A phenylalanine on a short helical turn marked this site on the target, a cold shock domain-containing protein from Actinomycetes. Strands and loops made up the rest of the surface, and the binder was a helical minibinder of 81 residues.

Target sequence: MEHRGKVVRWEVDEGWGILESPAVDGPIWAHFSMIEADGFRSLTAGEDVRFAVERAEQDGCHWRAIRVRTA

Starting binder sequence: NPSEEGLSEAELNRRFLSSPENKAANREFRAIARELKAEPTEEALEKLRALMERVAEMPPSARRLYNFMQVFFERKRAELQ

Folding the sequences together gives this model.
């Protein structure tokens, strides 16, 4: 249900990026709208994160993150 | 919008990702953001302002996109001064 992973890449100006997790086979697309934060919704490459995933086609990814938070 | 009345924040955020209108607005934002990254111009900033006005009229599920663009707009406007 909830996975631990890392931010592989984050496009700060576009507000999206790629996450990875040992529990998920393939890159995971993430969007700022699904980040749970008190301030500006953004991530940083290398950052530890927790998230749920759903199967979705987005930007060449087959996985999409939901409810993303920093670990 | 009556179809979004009473929805939790989590439900609204999920609707953002599935709404064709929200997805189209997000794609347009990404294109403008790439334009501003490549060459920050007043013309590109005006495109962003116009998009923000349109998104401000969209249902609550688009609120996080609007809020993100507002912060992004102010940062880019400051950089051009």

All structures and binding effects described here came from computation, not from measurement. Each round made one mutation in the baseline, meaning the best binder design up to that point.

Round 1 made R34→N in the binder's second helix, and predicted binding moved downward. Neither the starting design nor the variant could be placed reliably on the target, so no contacts explained the cost of trading a long, positive side chain for a short, neutral one. R34 stayed.

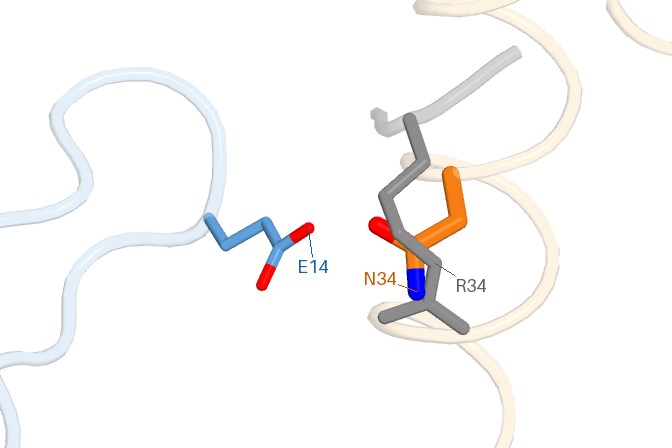
R34→N near target E14, with the old side chain in gray, the new one in orange and the target in blue. The close-ups each come from a single predicted structure, whose polar contacts are dashed; a bond that most other predictions lack is treated as absent in the text.

Round 2 tried R34→E at the same position, and the model reported impaired binding. The complex was again too uncertain to interpret. Both replacements removed a positive charge, which suggested that the charge was useful, and the starting design remained the baseline.

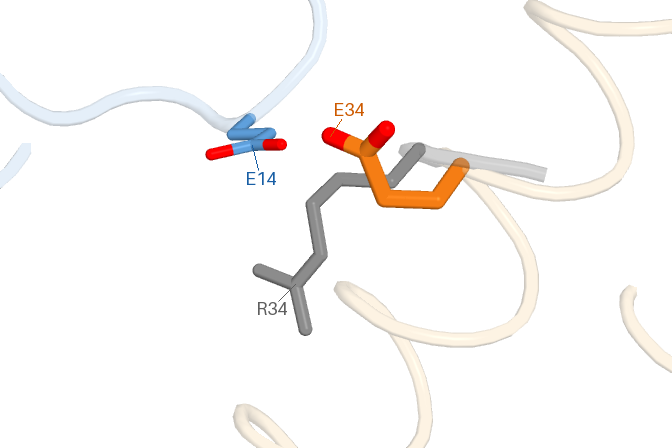
R34→E on the binder, shown with target E14.

Round 3 introduced F29→Y, also in the second helix, and this variant was predicted to bind far more strongly than the baseline. Where the phenylalanine design had no dependable placement, Y29 hydrogen-bonded to the backbone of target D13 and rested against target E14. Tyrosine adds only a hydroxyl to the ring, so that bond probably helped fix the helix against the target's acidic loop. The mutation was carried forward.

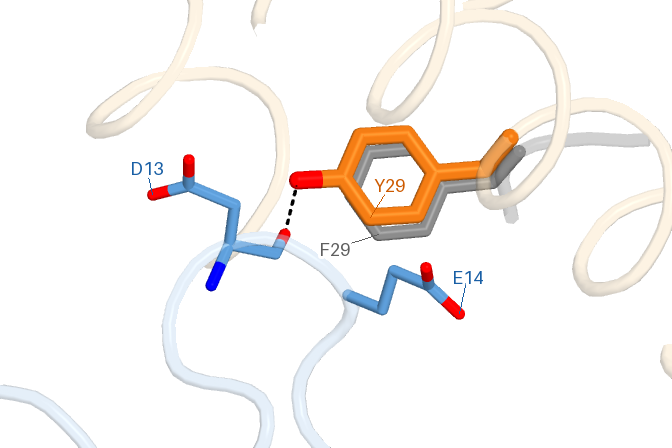
F29→Y beside target D13 and E14.

Round 4 made F68→V in the fourth helix, and computed binding went sharply downward. F68 had lain against target E14, G15, F32 and F40, whereas the valine variant found no settled position. A short, branched side chain presumably could not span the space between the acidic loop and the target's phenylalanines. F68 was retained.

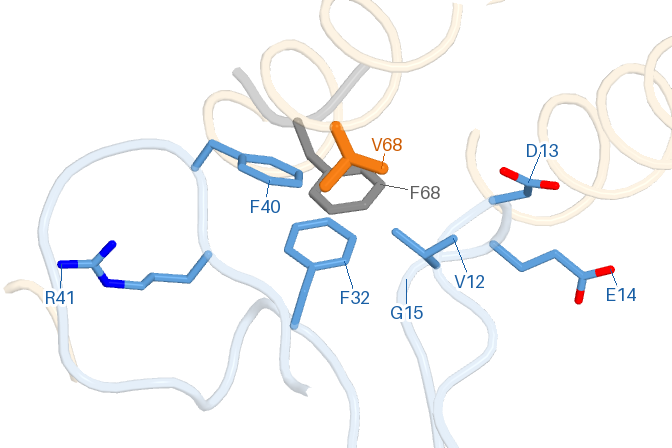
F68→V among target residues including E14, G15, F32 and F40.

For N26→Q in round 5, the model returned weaker binding. Binder N26, in the second helix, had hydrogen-bonded to target H31 and packed against it, and glutamine did the same. The contacts therefore did not explain the decline, although a longer, more flexible amide may pay more to hold the same partner. The baseline was unchanged.

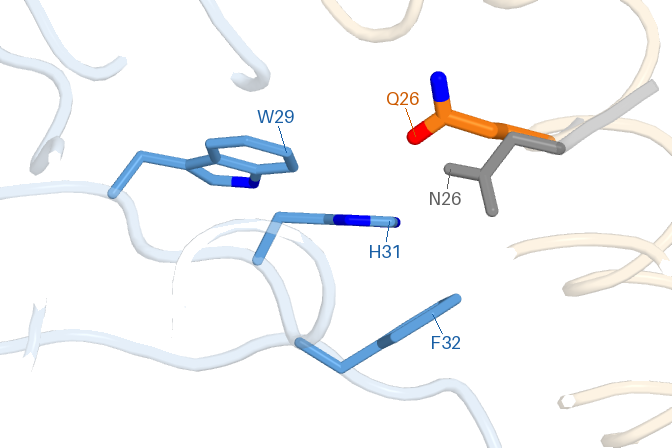
N26→Q with target W29, H31 and F32.

Round 6 put R64→E in the binder's fourth helix, giving a variant expected to bind less well than the baseline. The arginine had hydrogen-bonded to the backbone of target S33 and I35 and leaned on S33 and R41, despite sharing the charge of R41. Glutamate formed a salt bridge with target R41 and touched target F32, but gave up the backbone bonds. Elsewhere, binder F68 reached target D13 while binder V71 left target F40. The new charge pair apparently did not repay the losses, and the mutation was dropped.

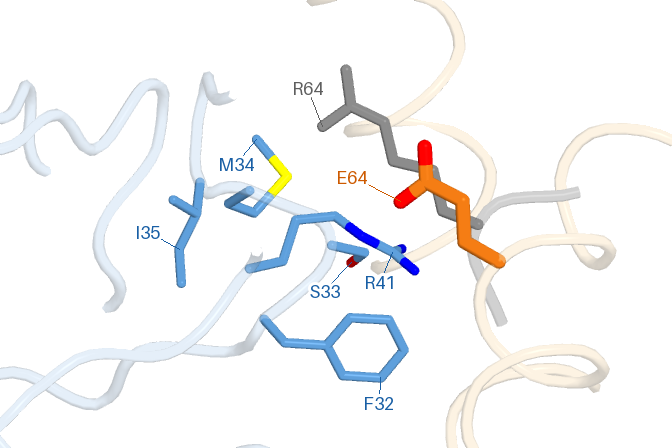
Binder R64→E with target F32, S33, M34, I35 and R41.

Round 7 made F68→Y, and predicted binding showed no clear movement either way. Tyrosine preserved the packing against target G15, F32 and F40 and added a hydrogen bond to the backbone of V12, but lost contact with E14. Binder R75 also lost its salt bridge to target D13, and binder R14 parted from target I66. Gains and losses seemed to cancel, so the baseline kept phenylalanine.

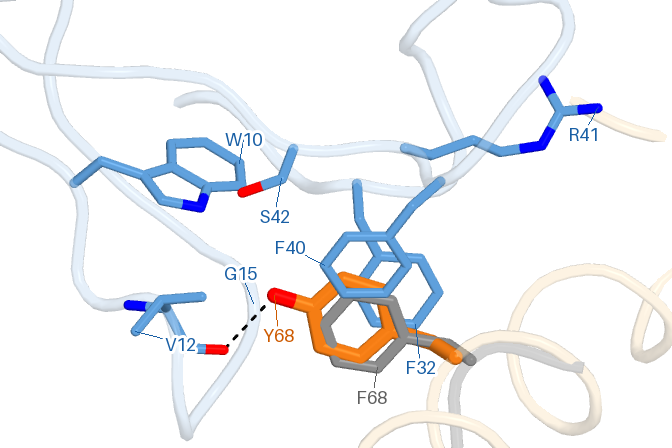
F68→Y among target residues including V12, G15, F32 and F40.

Round 8 tested N26→H, for which the model gave impaired binding. Histidine maintained the hydrogen bond and packing with target H31, and also reached target W16 and bonded to the backbone of E14. Binder K37 and F68 gained contact with target D13, but binder R64 lost its bond to the target I35 backbone and binder V71 came away from target F40. The larger ring may have shifted the binder at the expense of its fourth helix. N26 stayed.

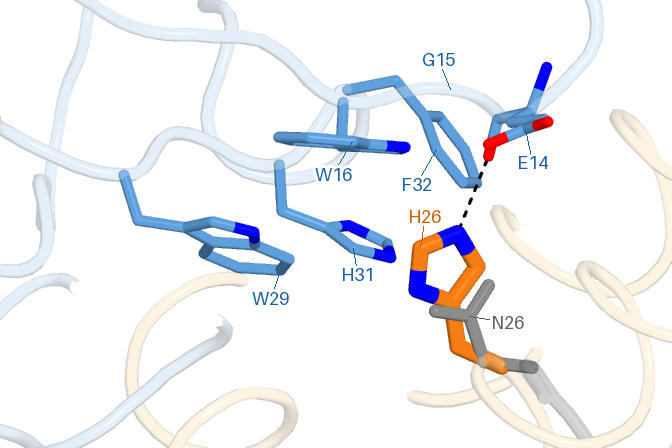
N26→H with nearby target residues including E14, W16 and H31.

Round 9 applied R34→E to the design now carrying Y29, and the variant was predicted to be much weaker than this baseline. Here R34 had packed against target E14 and formed a salt bridge with it. With glutamate, the binder no longer docked convincingly. Repulsion between the acids was the likely cause, consistent with the earlier losses when this arginine was removed. The mutation was discarded.

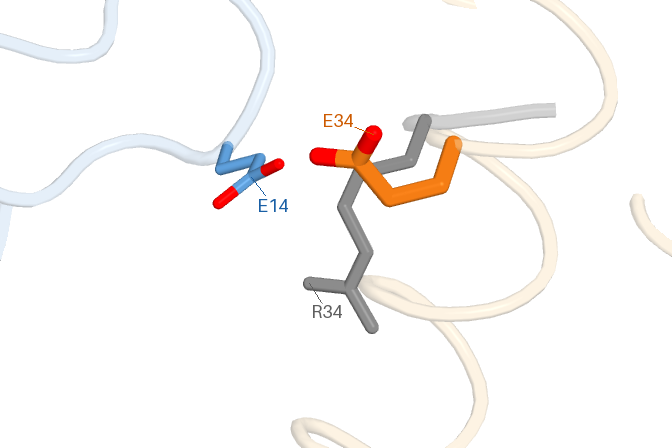
R34→E in the binder, drawn alongside target E14.

Round 10 made N67→E in the fourth helix, and the modelled direction for binding was downward. N67 had no consistent partner on the target, and glutamate only grazed target R41. So faint a contact did little to explain the result, though extra negative charge without a firm salt bridge may have been a liability. The baseline kept N67.

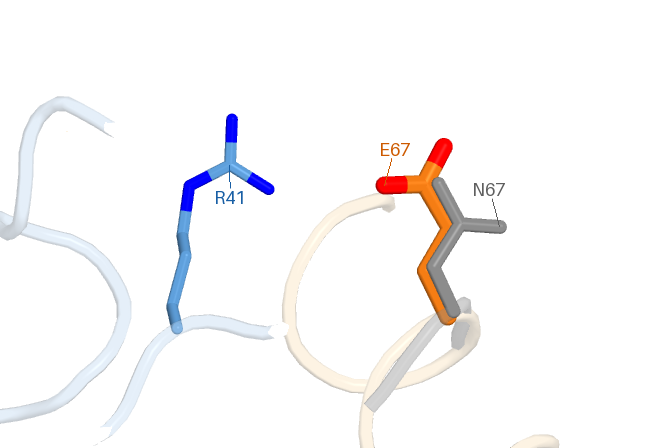
N67→E near target R41.

In round 11, the computed result of F68→H was reduced binding. Histidine still met target F32 and F40 and hydrogen-bonded to the backbone of D13, but no longer packed against E14 or G15. Binder K23 came close to the like-charged target R64, and binder R14 lost target I66. Taken with valine and tyrosine, this suggested that a large, mostly nonpolar ring mattered more here than a hydrogen bond. F68 remained.

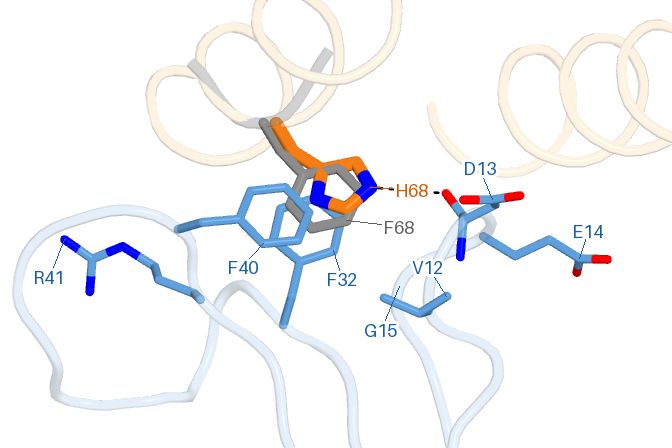
F68→H among target residues including D13, E14, G15, F32 and F40.

Round 12 placed R75→H in the fourth helix, and the variant was expected to bind far less well than the baseline. R75 had formed a salt bridge with target D13, and without it the binder's placement became uncertain. Histidine is shorter and mostly uncharged at neutral pH, so it probably supplied neither the reach nor the charge for that pairing. The arginine was kept.

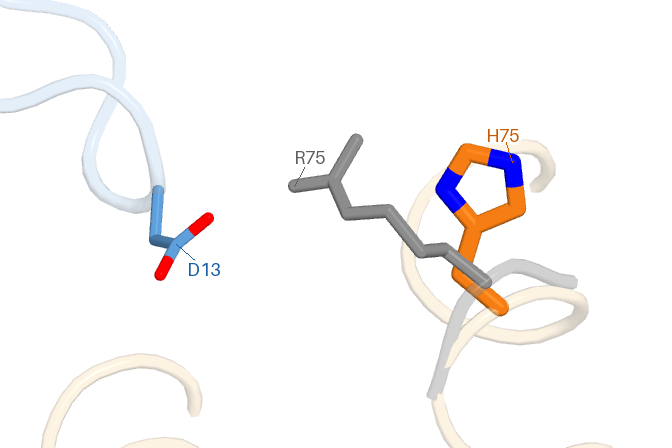
R75→H beside target D13.

Round 13 made L65→W, again in the fourth helix, and predicted binding fell steeply. Leucine had sat against target F32, while the tryptophan variant yielded no trustworthy complex. The bulky indole may have been too large for the space next to that ring, though no clash could be confirmed. The baseline retained L65.

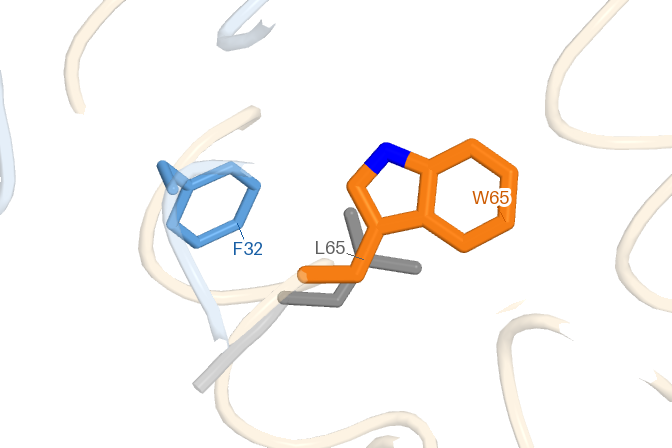
L65→W next to target F32.

For N26→L in round 14, the model indicated severely impaired binding. The asparagine's hydrogen bond and packing with target H31 gave way to a poorly defined arrangement. Leucine is similar in size, but its side chain cannot hydrogen-bond. Since glutamine and histidine preserved the bond and cost less, the position appeared to need polarity first and compact size second. N26 was left in place.

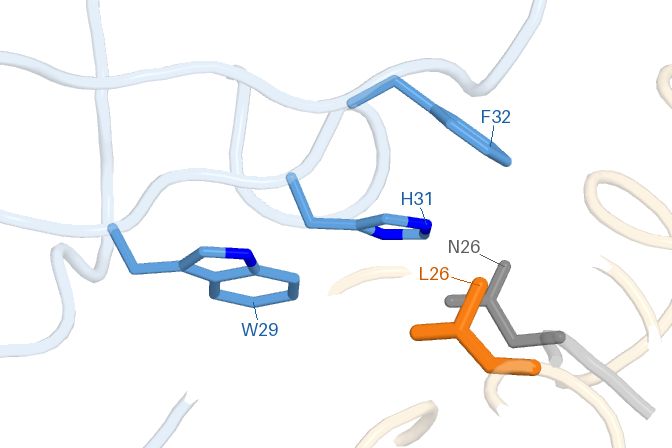
N26→L with target W29, H31 and F32.

Round 15 introduced F72→I in the fourth helix, and against the baseline this was predicted to be the stronger binder. Phenylalanine had pressed on target D13, whereas isoleucine only brushed target V12, D13 and F40. Binder K76 gained a salt bridge with target D13, and binder A33 met target E14. Meanwhile binder N13, L17 and R30 lost their packing with target M34, W29 and E14, respectively. Removing the ring may have opened the aspartate to a better-suited, charged partner. I72 joined Y29 in the baseline.

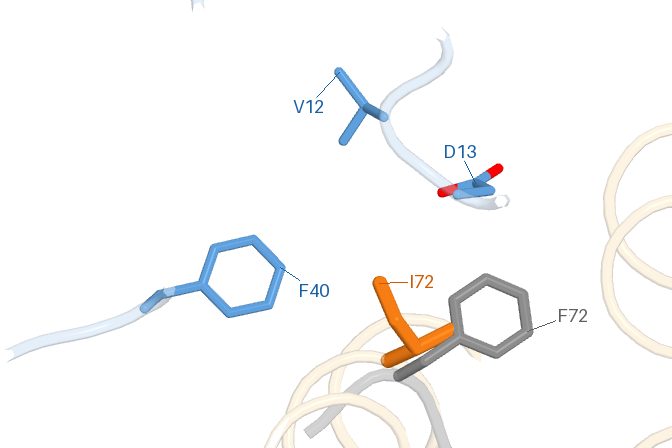
F72→I with target V12, D13 and F40.

Round 16 made R64→V in the binder, and computed binding moved strongly upward. Valine gave up the arginine's bonds to the backbone of target S33 and I35 and nestled against F32 and S33, with no positive charge left at this position beside target R41. Binder L17 regained target W29, and binder R30 again packed against target E14. Glutamate had also removed the repulsion yet fared worse on an earlier baseline, so compact nonpolar packing probably contributed. The mutation was kept.

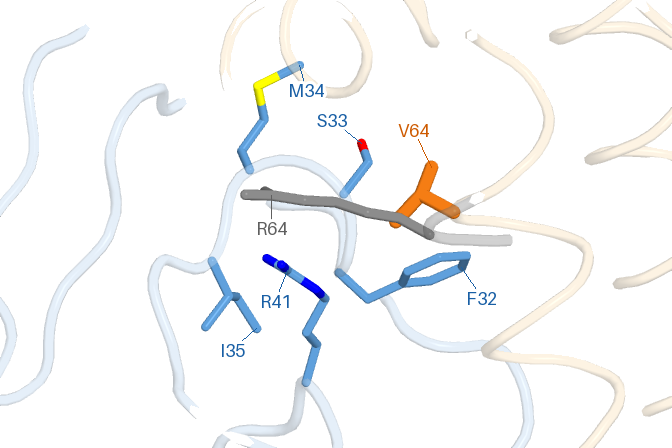
Binder R64→V with target F32, S33, M34, I35 and R41.

The best design in the series combined F29→Y, F72→I and R64→V. It ranked far above the start in predicted binding, and its interface was modelled with confidence.

Final binder sequence: NPSEEGLSEAELNRRFLSSPENKAANREYRAIARELKAEPTEEALEKLRALMERVAEMPPSARVLYNFMQVIFERKRAELQ

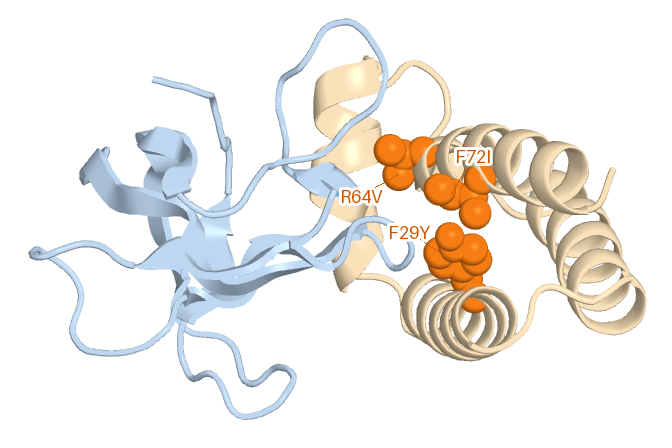
The whole final complex, with the target in pale blue, the binder in pale orange and the side chains that differ from the start as orange spheres.

Overall, the predictions favored a binder that covered the target's phenylalanines with well-fitted nonpolar side chains from its fourth helix. Target F32 took compact V64 and medium-sized L65, while target F40 took V71, I72 and R75. Binder position 68 bridged both rings and did best with phenylalanine or tyrosine.

Around the target's acidic loop, the predictions favored a tyrosine at binder position 29 to bond to the backbone, surrounded by positive charges. Binder R30 paired with target E14 and D59, R34 with E14, K37 with E11, and K76 with D13, although only R34 among these was tested by mutation. Target H31 was best served by a small amide, binder N26. Binder F16 and L17 added packing nearby from the first helix and were never varied.

The changes the predictions disfavored were removing the arginine at binder position 34 or 75, shrinking the ring at 68, putting tryptophan at 65, and making 26 larger or nonpolar. Glutamate near target R41 fared poorly at both binder positions 64 and 67. An added hydrogen bond or salt bridge was no guarantee of better predicted binding, and had to be weighed against the packing and pairing it displaced.